# Changing a nanobody against a Bacteroidota nitrilase family protein

The target is a nitrilase family protein from Bacteroidota, possibly a single domain of it: MSILKVAITQFNIAWKDKQANFTKIEELLAGKQADLVVLPEMFQTGFCTDDAAIAETMEGESIVWIQEFSKEMDAAVCGSLAIKEEGVIYNRLIMASKGEVVGHYDKTHLFGMGGEPEHIAPGSSKVDMVVQDFKIRTTVCYDLRFPYTSFNDSEYDILLNVANWPSARITHWDVLLQARAIENQAYVIACNRVGEQLDKDGKAFYYPGHSSVYSPSGEQLAHSLKEEVIEISLDKKEIETTREKLPFLKDRRM

The starting nanobody: QVQLQESGGGLVQAGGSLRLSCAVSGSIFRIDAMGWYRQAPGKQREFVASIASRGLTDYRDSVKGRFTISRDNAKNTVYLQMNSLKPEDTAVYYCNAVVRLPDDPDYAPVYWGQGTQVTVSS

Numbering runs sequentially along each chain, without an antibody scheme. All structures and binding effects here are a prediction model's estimates, and nothing has been measured.

The binder's CDR2 loop lies along target His223 to Lys226, with hydrogen bonds from binder Thr57, Asp58 and Tyr59. Its CDR3 loop reaches target Ala168, Arg169, Lys203 and Tyr206. Each variant is built from, and compared with, the best design so far: the incumbent.

## Alanine 108 to valine

Binder Ala108, in CDR3, only grazes target Ser167, Ala168 and Ala204 to Tyr206. With valine, the predicted interface is more stable, and this variant becomes the incumbent.

Val108 rests against target Ala168, probably filling space that alanine leaves open. Elsewhere, binder Ser50 meets target Leu225, while binder Asp61 loses its salt bridge to target Lys226.

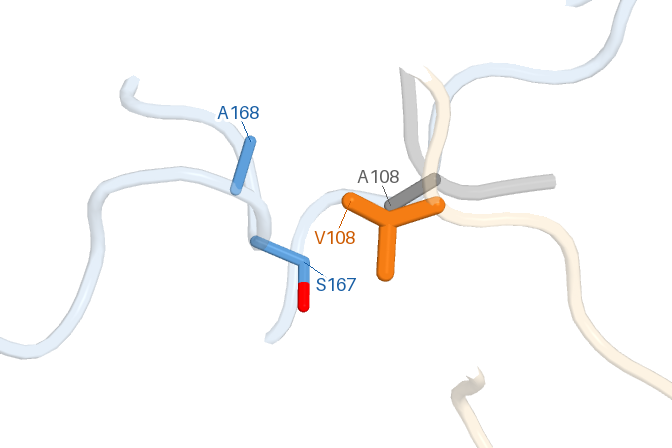
Alanine 108 to valine, with the old side chain gray, the new one orange, and target Ser167 and Ala168 blue. Throughout, dashed lines are the polar contacts of just the one model drawn; only those that persist from model to model count as bonds in the text.

## Tyrosine 107 to glycine

Binder Tyr107 lies against target Lys203 and Ala204. Glycine yields a binder predicted to grip less firmly, so tyrosine stays.

No reliable pose emerges. Removing the ring probably costs packing, and glycine may also loosen CDR3.

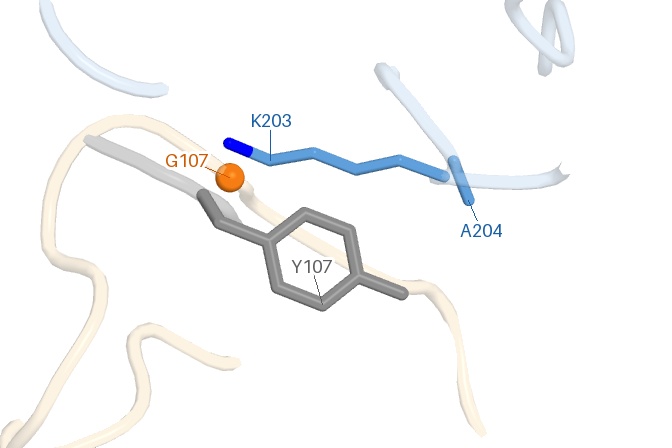
Tyrosine 107 to glycine, beside target Lys203 and Ala204.

## Valine 98 to leucine, arginine 100 to asparagine

In CDR3, Val98 contacts target Tyr206, while Arg100 touches target Ala168 and hydrogen bonds to its backbone. The pair of changes is likely a large setback and is dropped.

The binder cannot be placed confidently. Leucine may crowd the tyrosine, or asparagine may fall short of the alanine, but the effects cannot be separated.

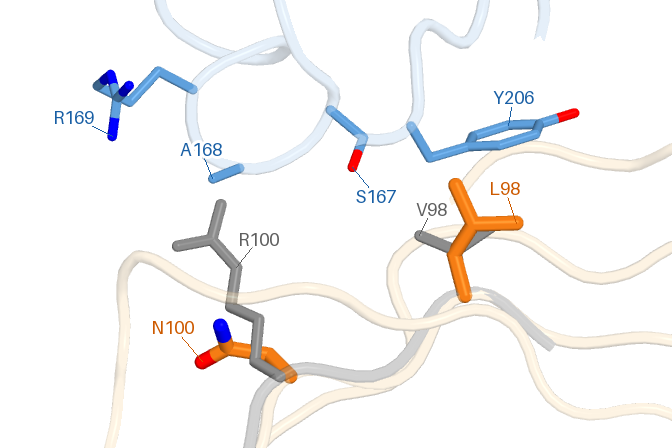
Valine 98 to leucine and arginine 100 to asparagine, near target Ala168 and Tyr206.

## Aspartate 32 to histidine, leucine 56 to valine

Binder Asp32, in CDR1, just brushes target Ser167, and Leu56, in CDR2, sits against target His223 and Leu225. After both changes the modelled interface is far less stable, and the incumbent stands.

The pose is uncertain. Shorter valine may give up hydrophobic contact, though the bulkier histidine could equally be responsible.

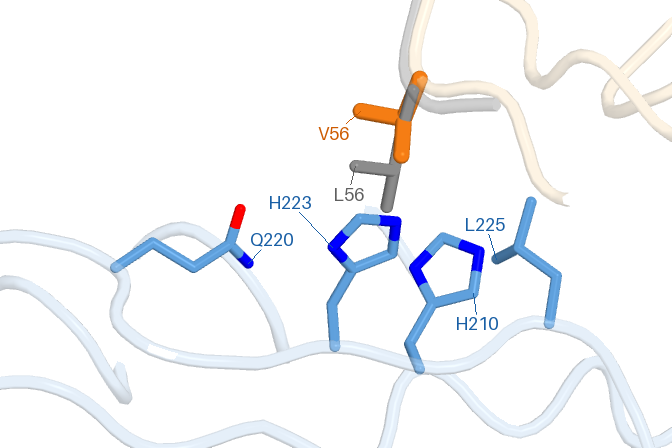
Leucine 56 to valine, laid onto the earlier design's pose beside target His223 and Leu225.

## Aspartate 58 to alanine, aspartate 106 to leucine

Binder Asp58 nestles against target Leu225 and Lys226, hydrogen bonding to the former's backbone and forming a salt bridge with the latter. Asp106, in CDR3, pairs with target Arg169. The variant is expected to grip far less firmly and is set aside.

There is no dependable pose, but losing charge pairing in both loops is a plausible cause.

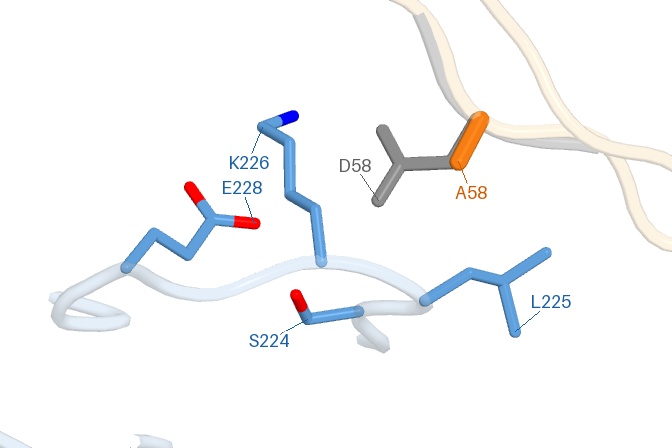
Aspartate 58 to alanine, overlaid on the earlier design's pose near target Leu225 and Lys226.

## Alanine 33 to glutamate, leucine 56 to methionine

Binder Ala33, in CDR1, has no consistent target contact, while Leu56 touches target His223 and Leu225. Together the changes are likely an improvement, and both carry forward.

Glu33 hydrogen bonds to target His210, and Met56 keeps leucine's partners, although binder Ala52 loses touch with target Leu225. The new bond may explain the gain, but flexible methionine could also fit better.

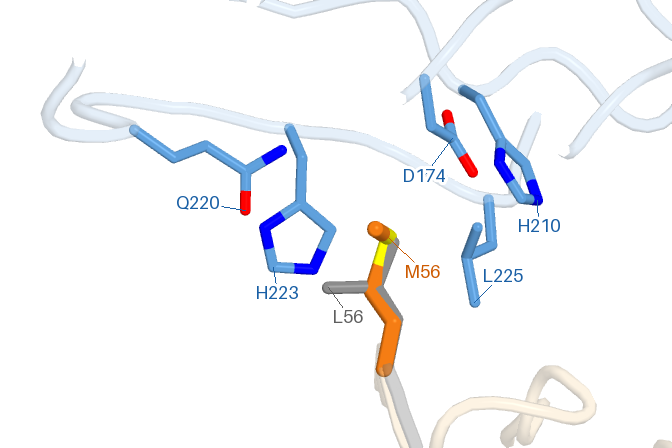
Leucine 56 to methionine, among target His210, His223 and Leu225.

## Aspartate 58 to glutamate, aspartate 106 to tryptophan

These binder aspartates form salt bridges with target Lys226 and Arg169, respectively. With both replaced, the computed interface is far less stable, so neither change is kept.

No trustworthy pose results. Glutamate preserves the charge but may be too long for the backbone hydrogen bond, while tryptophan removes a charge and adds bulk. Either could be the problem.

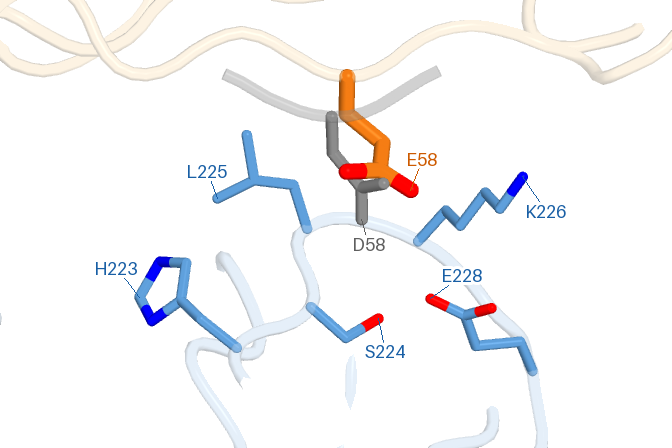
Aspartate 58 to glutamate, near target Leu225, Lys226 and Glu228.

## Methionine 56 to asparagine

Binder Met56 leans on target His223 and Leu225. Asparagine yields a weaker predicted grip, and methionine stays.

Asn56 still touches target His223 and hydrogen bonds to target Gln220, but leaves Leu225. Binder Thr57 also loses its backbone bond to target His223. Although binder Ala52 and Asp61 regain their earlier contacts, the result suggests that hydrophobic packing is worth more here than a new polar bond.

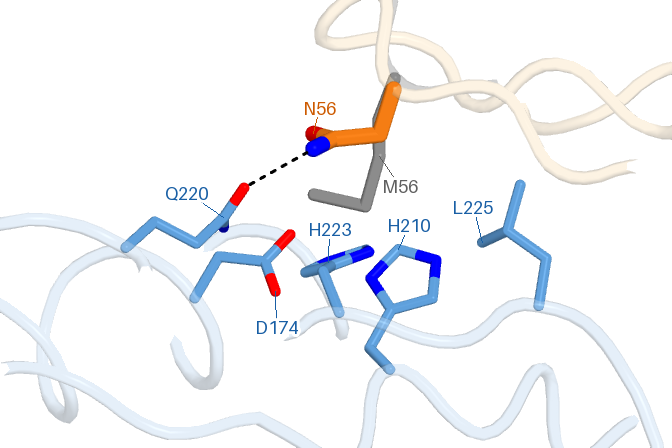
Methionine 56 to asparagine, with target Gln220, His223 and Leu225.

## Arginine 100 to glutamine, valine 108 to serine

Binder Arg100 hydrogen bonds to the backbone of target Ala168, which binder Val108 also touches. This pair is likely a large improvement and gives the new incumbent.

Gln100 rests against target Ala168. Ser108 hydrogen bonds to target Ser167 and pairs backbone to backbone with target Ala204. CDR1 engages too: Arg30 bonds to the target's Ala168 backbone, and Asp32 and Glu33 touch target Ser167 and Pro208, respectively. The smaller polar side chains may let both loops settle closer, though neither change can be credited alone.

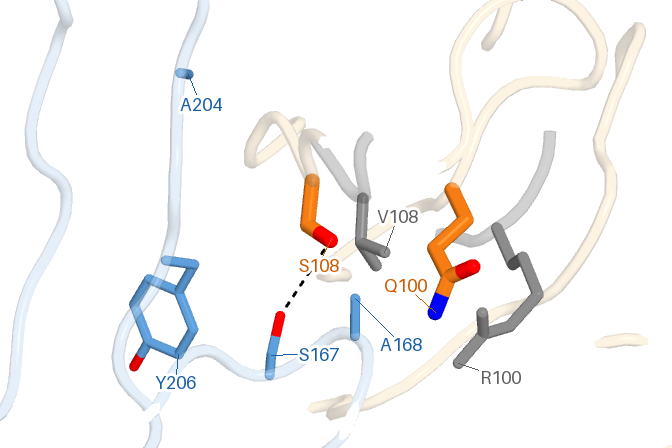
Arginine 100 to glutamine and valine 108 to serine, with target Ser167, Ala168 and Ala204.

## Arginine 54 to alanine, valine 98 to lysine

Binder Arg54, in CDR2, contacts target Thr171, and Val98 meets target Tyr206. The resulting interface is predicted to be less stable, so the incumbent remains.

Ala54 has no lasting contact, while Lys98 still reaches the tyrosine. Binder Arg30 and Glu33 lose their contacts with target Ala168 and Pro208. Lost packing at 54, or a new charge at 98, may unsettle CDR1.

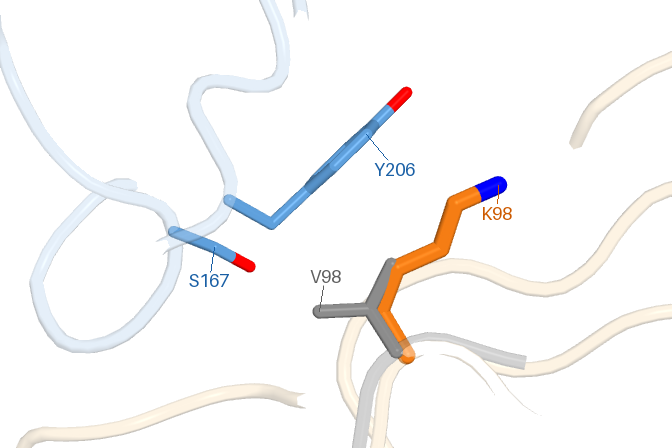
Valine 98 to lysine, beside target Ser167 and Tyr206.

## Aspartate 32 to threonine, aspartate 58 to proline

Binder Asp32 now hydrogen bonds to target Ser167, and Asp58 bonds to target Ser224 on top of its earlier contacts. This variant is predicted to grip far less firmly and is discarded.

Its placement is unreliable. Proline removes the carboxylate and backbone NH at 58, which could disrupt CDR2, though threonine may contribute as well.

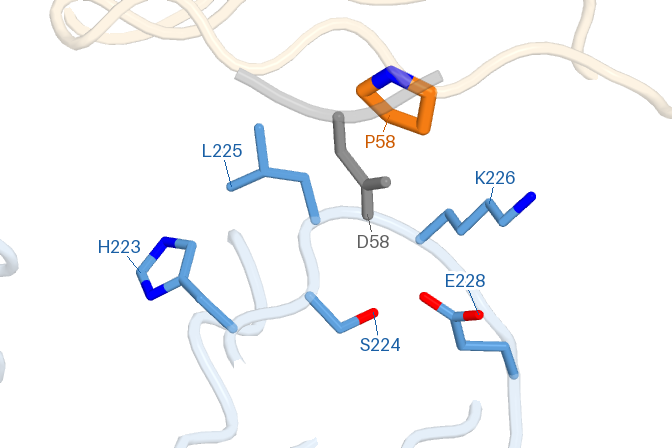
Aspartate 58 to proline, near target Ser224, Leu225 and Lys226.

## Serine 50 to leucine, aspartate 58 to phenylalanine

In CDR2, Ser50 touches target Leu225, and Asp58 holds target Ser224 to Lys226. Changing both is likely a large setback, and neither is retained.

The prediction settles on no clear pose. These large hydrophobic side chains may crowd the site while sacrificing aspartate's polar bonds.

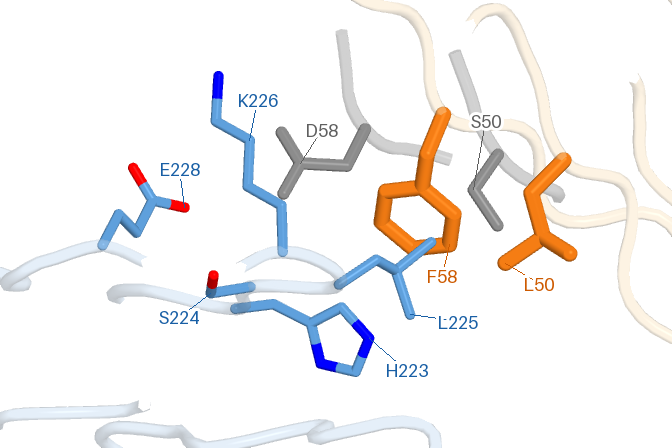
Serine 50 to leucine and aspartate 58 to phenylalanine, by target Leu225 and Lys226.

## Aspartate 32 to proline, serine 53 to histidine

Binder Asp32 touches and bonds to target Ser167, while Ser53, in CDR2, skims target Thr171. The modelled interface is about as stable as before, and the incumbent stays.

Pro32 touches target Ser167 without the hydrogen bond, and His53 finds no steady partner. Binder Ser108 gains a bond to the target's Tyr206 backbone as binder Arg30 loses its bond to target Ala168, so the effects may cancel.

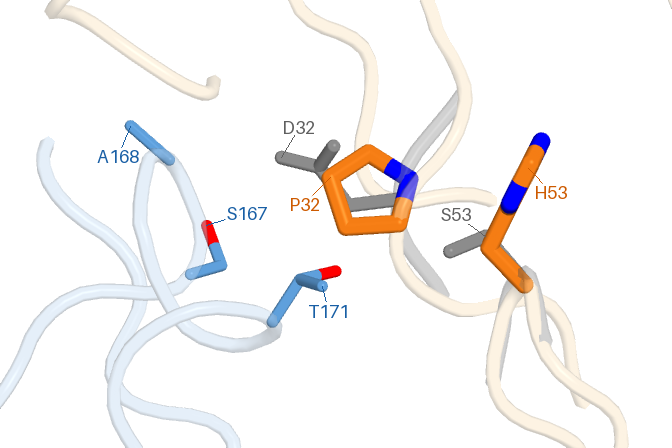
Aspartate 32 to proline and serine 53 to histidine, with target Ser167 and Thr171.

## Aspartate 58 to leucine

Binder Asp58 bonds with target Ser224, Leu225 and Lys226, but also sits near the like charge of target Glu228. Leucine yields a far weaker predicted grip and is rejected.

No convincing pose appears, and this time position 58 alone accounts for the loss. Aspartate's hydrogen bonds and salt bridge apparently outweigh any repulsion.

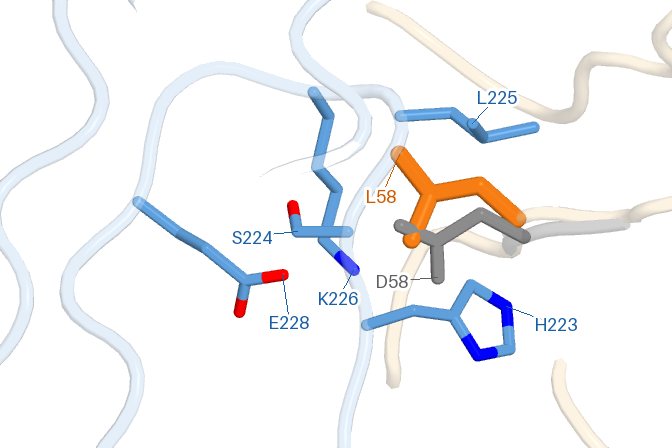
Aspartate 58 to leucine, laid onto the earlier design's pose near target Ser224, Lys226 and Glu228.

## Threonine 57 to methionine, valine 110 to asparagine

Binder Thr57 bonds through its backbone to target His223, and Val110, in CDR3, lies against target Tyr206. The changes are likely a wash and are not adopted.

Both contacts survive, presumably because methionine offers the same backbone and asparagine is close to valine in size.

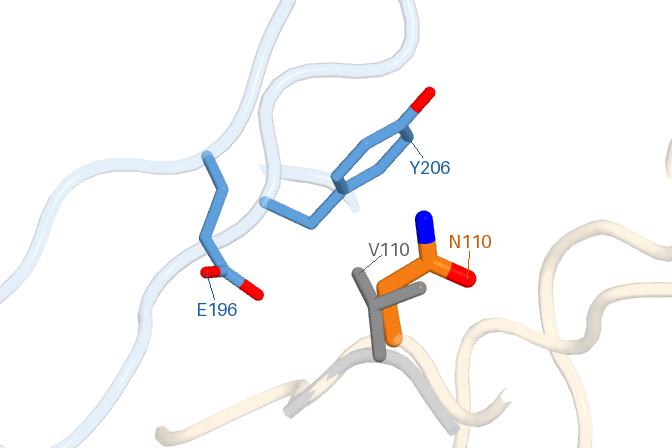
Valine 110 to asparagine, beside target Glu196 and Tyr206.

## Arginine 54 to lysine, methionine 56 to serine

Binder Arg54 meets target Thr171, while Met56 spans target His210, His223 and Leu225. The computed interface is less stable after these changes, and the incumbent holds.

Lys54 hardly reaches target Thr171, and Ser56 only grazes target His223 and Leu225. Binder Thr57 loses its backbone bond, though Asp61 regains its salt bridge. The shorter side chains probably leave CDR2 underpacked.

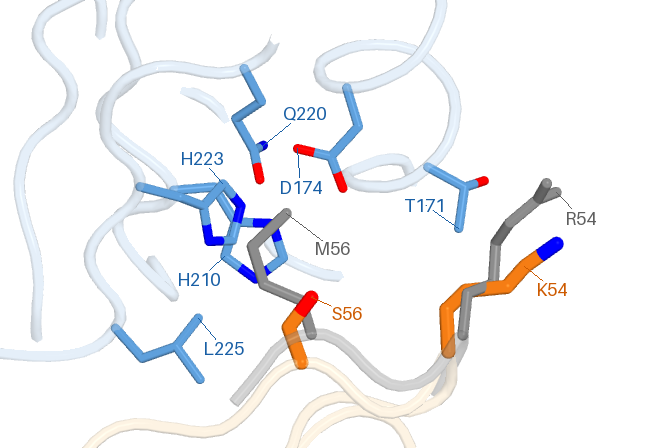
Arginine 54 to lysine and methionine 56 to serine, with target Thr171, His223 and Leu225.

## The best design and what the target wants

The best design combines alanine 33 to glutamate, leucine 56 to methionine, arginine 100 to glutamine and alanine 108 to serine. It is predicted to bind far better than the start, with a confidently modelled interface.

Its sequence: QVQLQESGGGLVQAGGSLRLSCAVSGSIFRIDEMGWYRQAPGKQREFVASIASRGMTDYRDSVKGRFTISRDNAKNTVYLQMNSLKPEDTAVYYCNAVVQLPDDPDYSPVYWGQGTQVTVSS

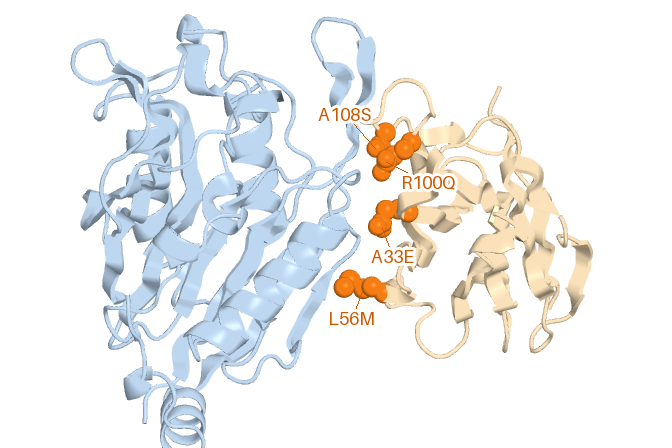
The final complex, with the target pale blue, the binder pale orange and side chains that differ from the start as orange spheres.

The predictions most clearly favor aspartate at binder position 58, facing target Ser224 to Lys226. Every variant replacing it fares far worse, including leucine alone. Position 56 favors a long hydrophobic side chain against target His223 and Leu225. Variants with short polar residues there also lose the neighboring backbone bond.

In CDR3, the predictions favor tyrosine over glycine at 107, and the polar pair Gln100 and Ser108 around target Ser167, Ala168 and Ala204. In CDR1, Glu33 offers target His210 a hydrogen bond, though its benefit is never isolated.

Binder positions 32, 53, 57 and 110 tolerate some substitutions. Arg54, Val98 and Asp106 change only in losing pairs, so keeping them is prudent, though their individual importance is unknown. Above all, the predictions argue against replacing Asp58, removing the ring at 107 or trading the packing at 56 for a polar contact.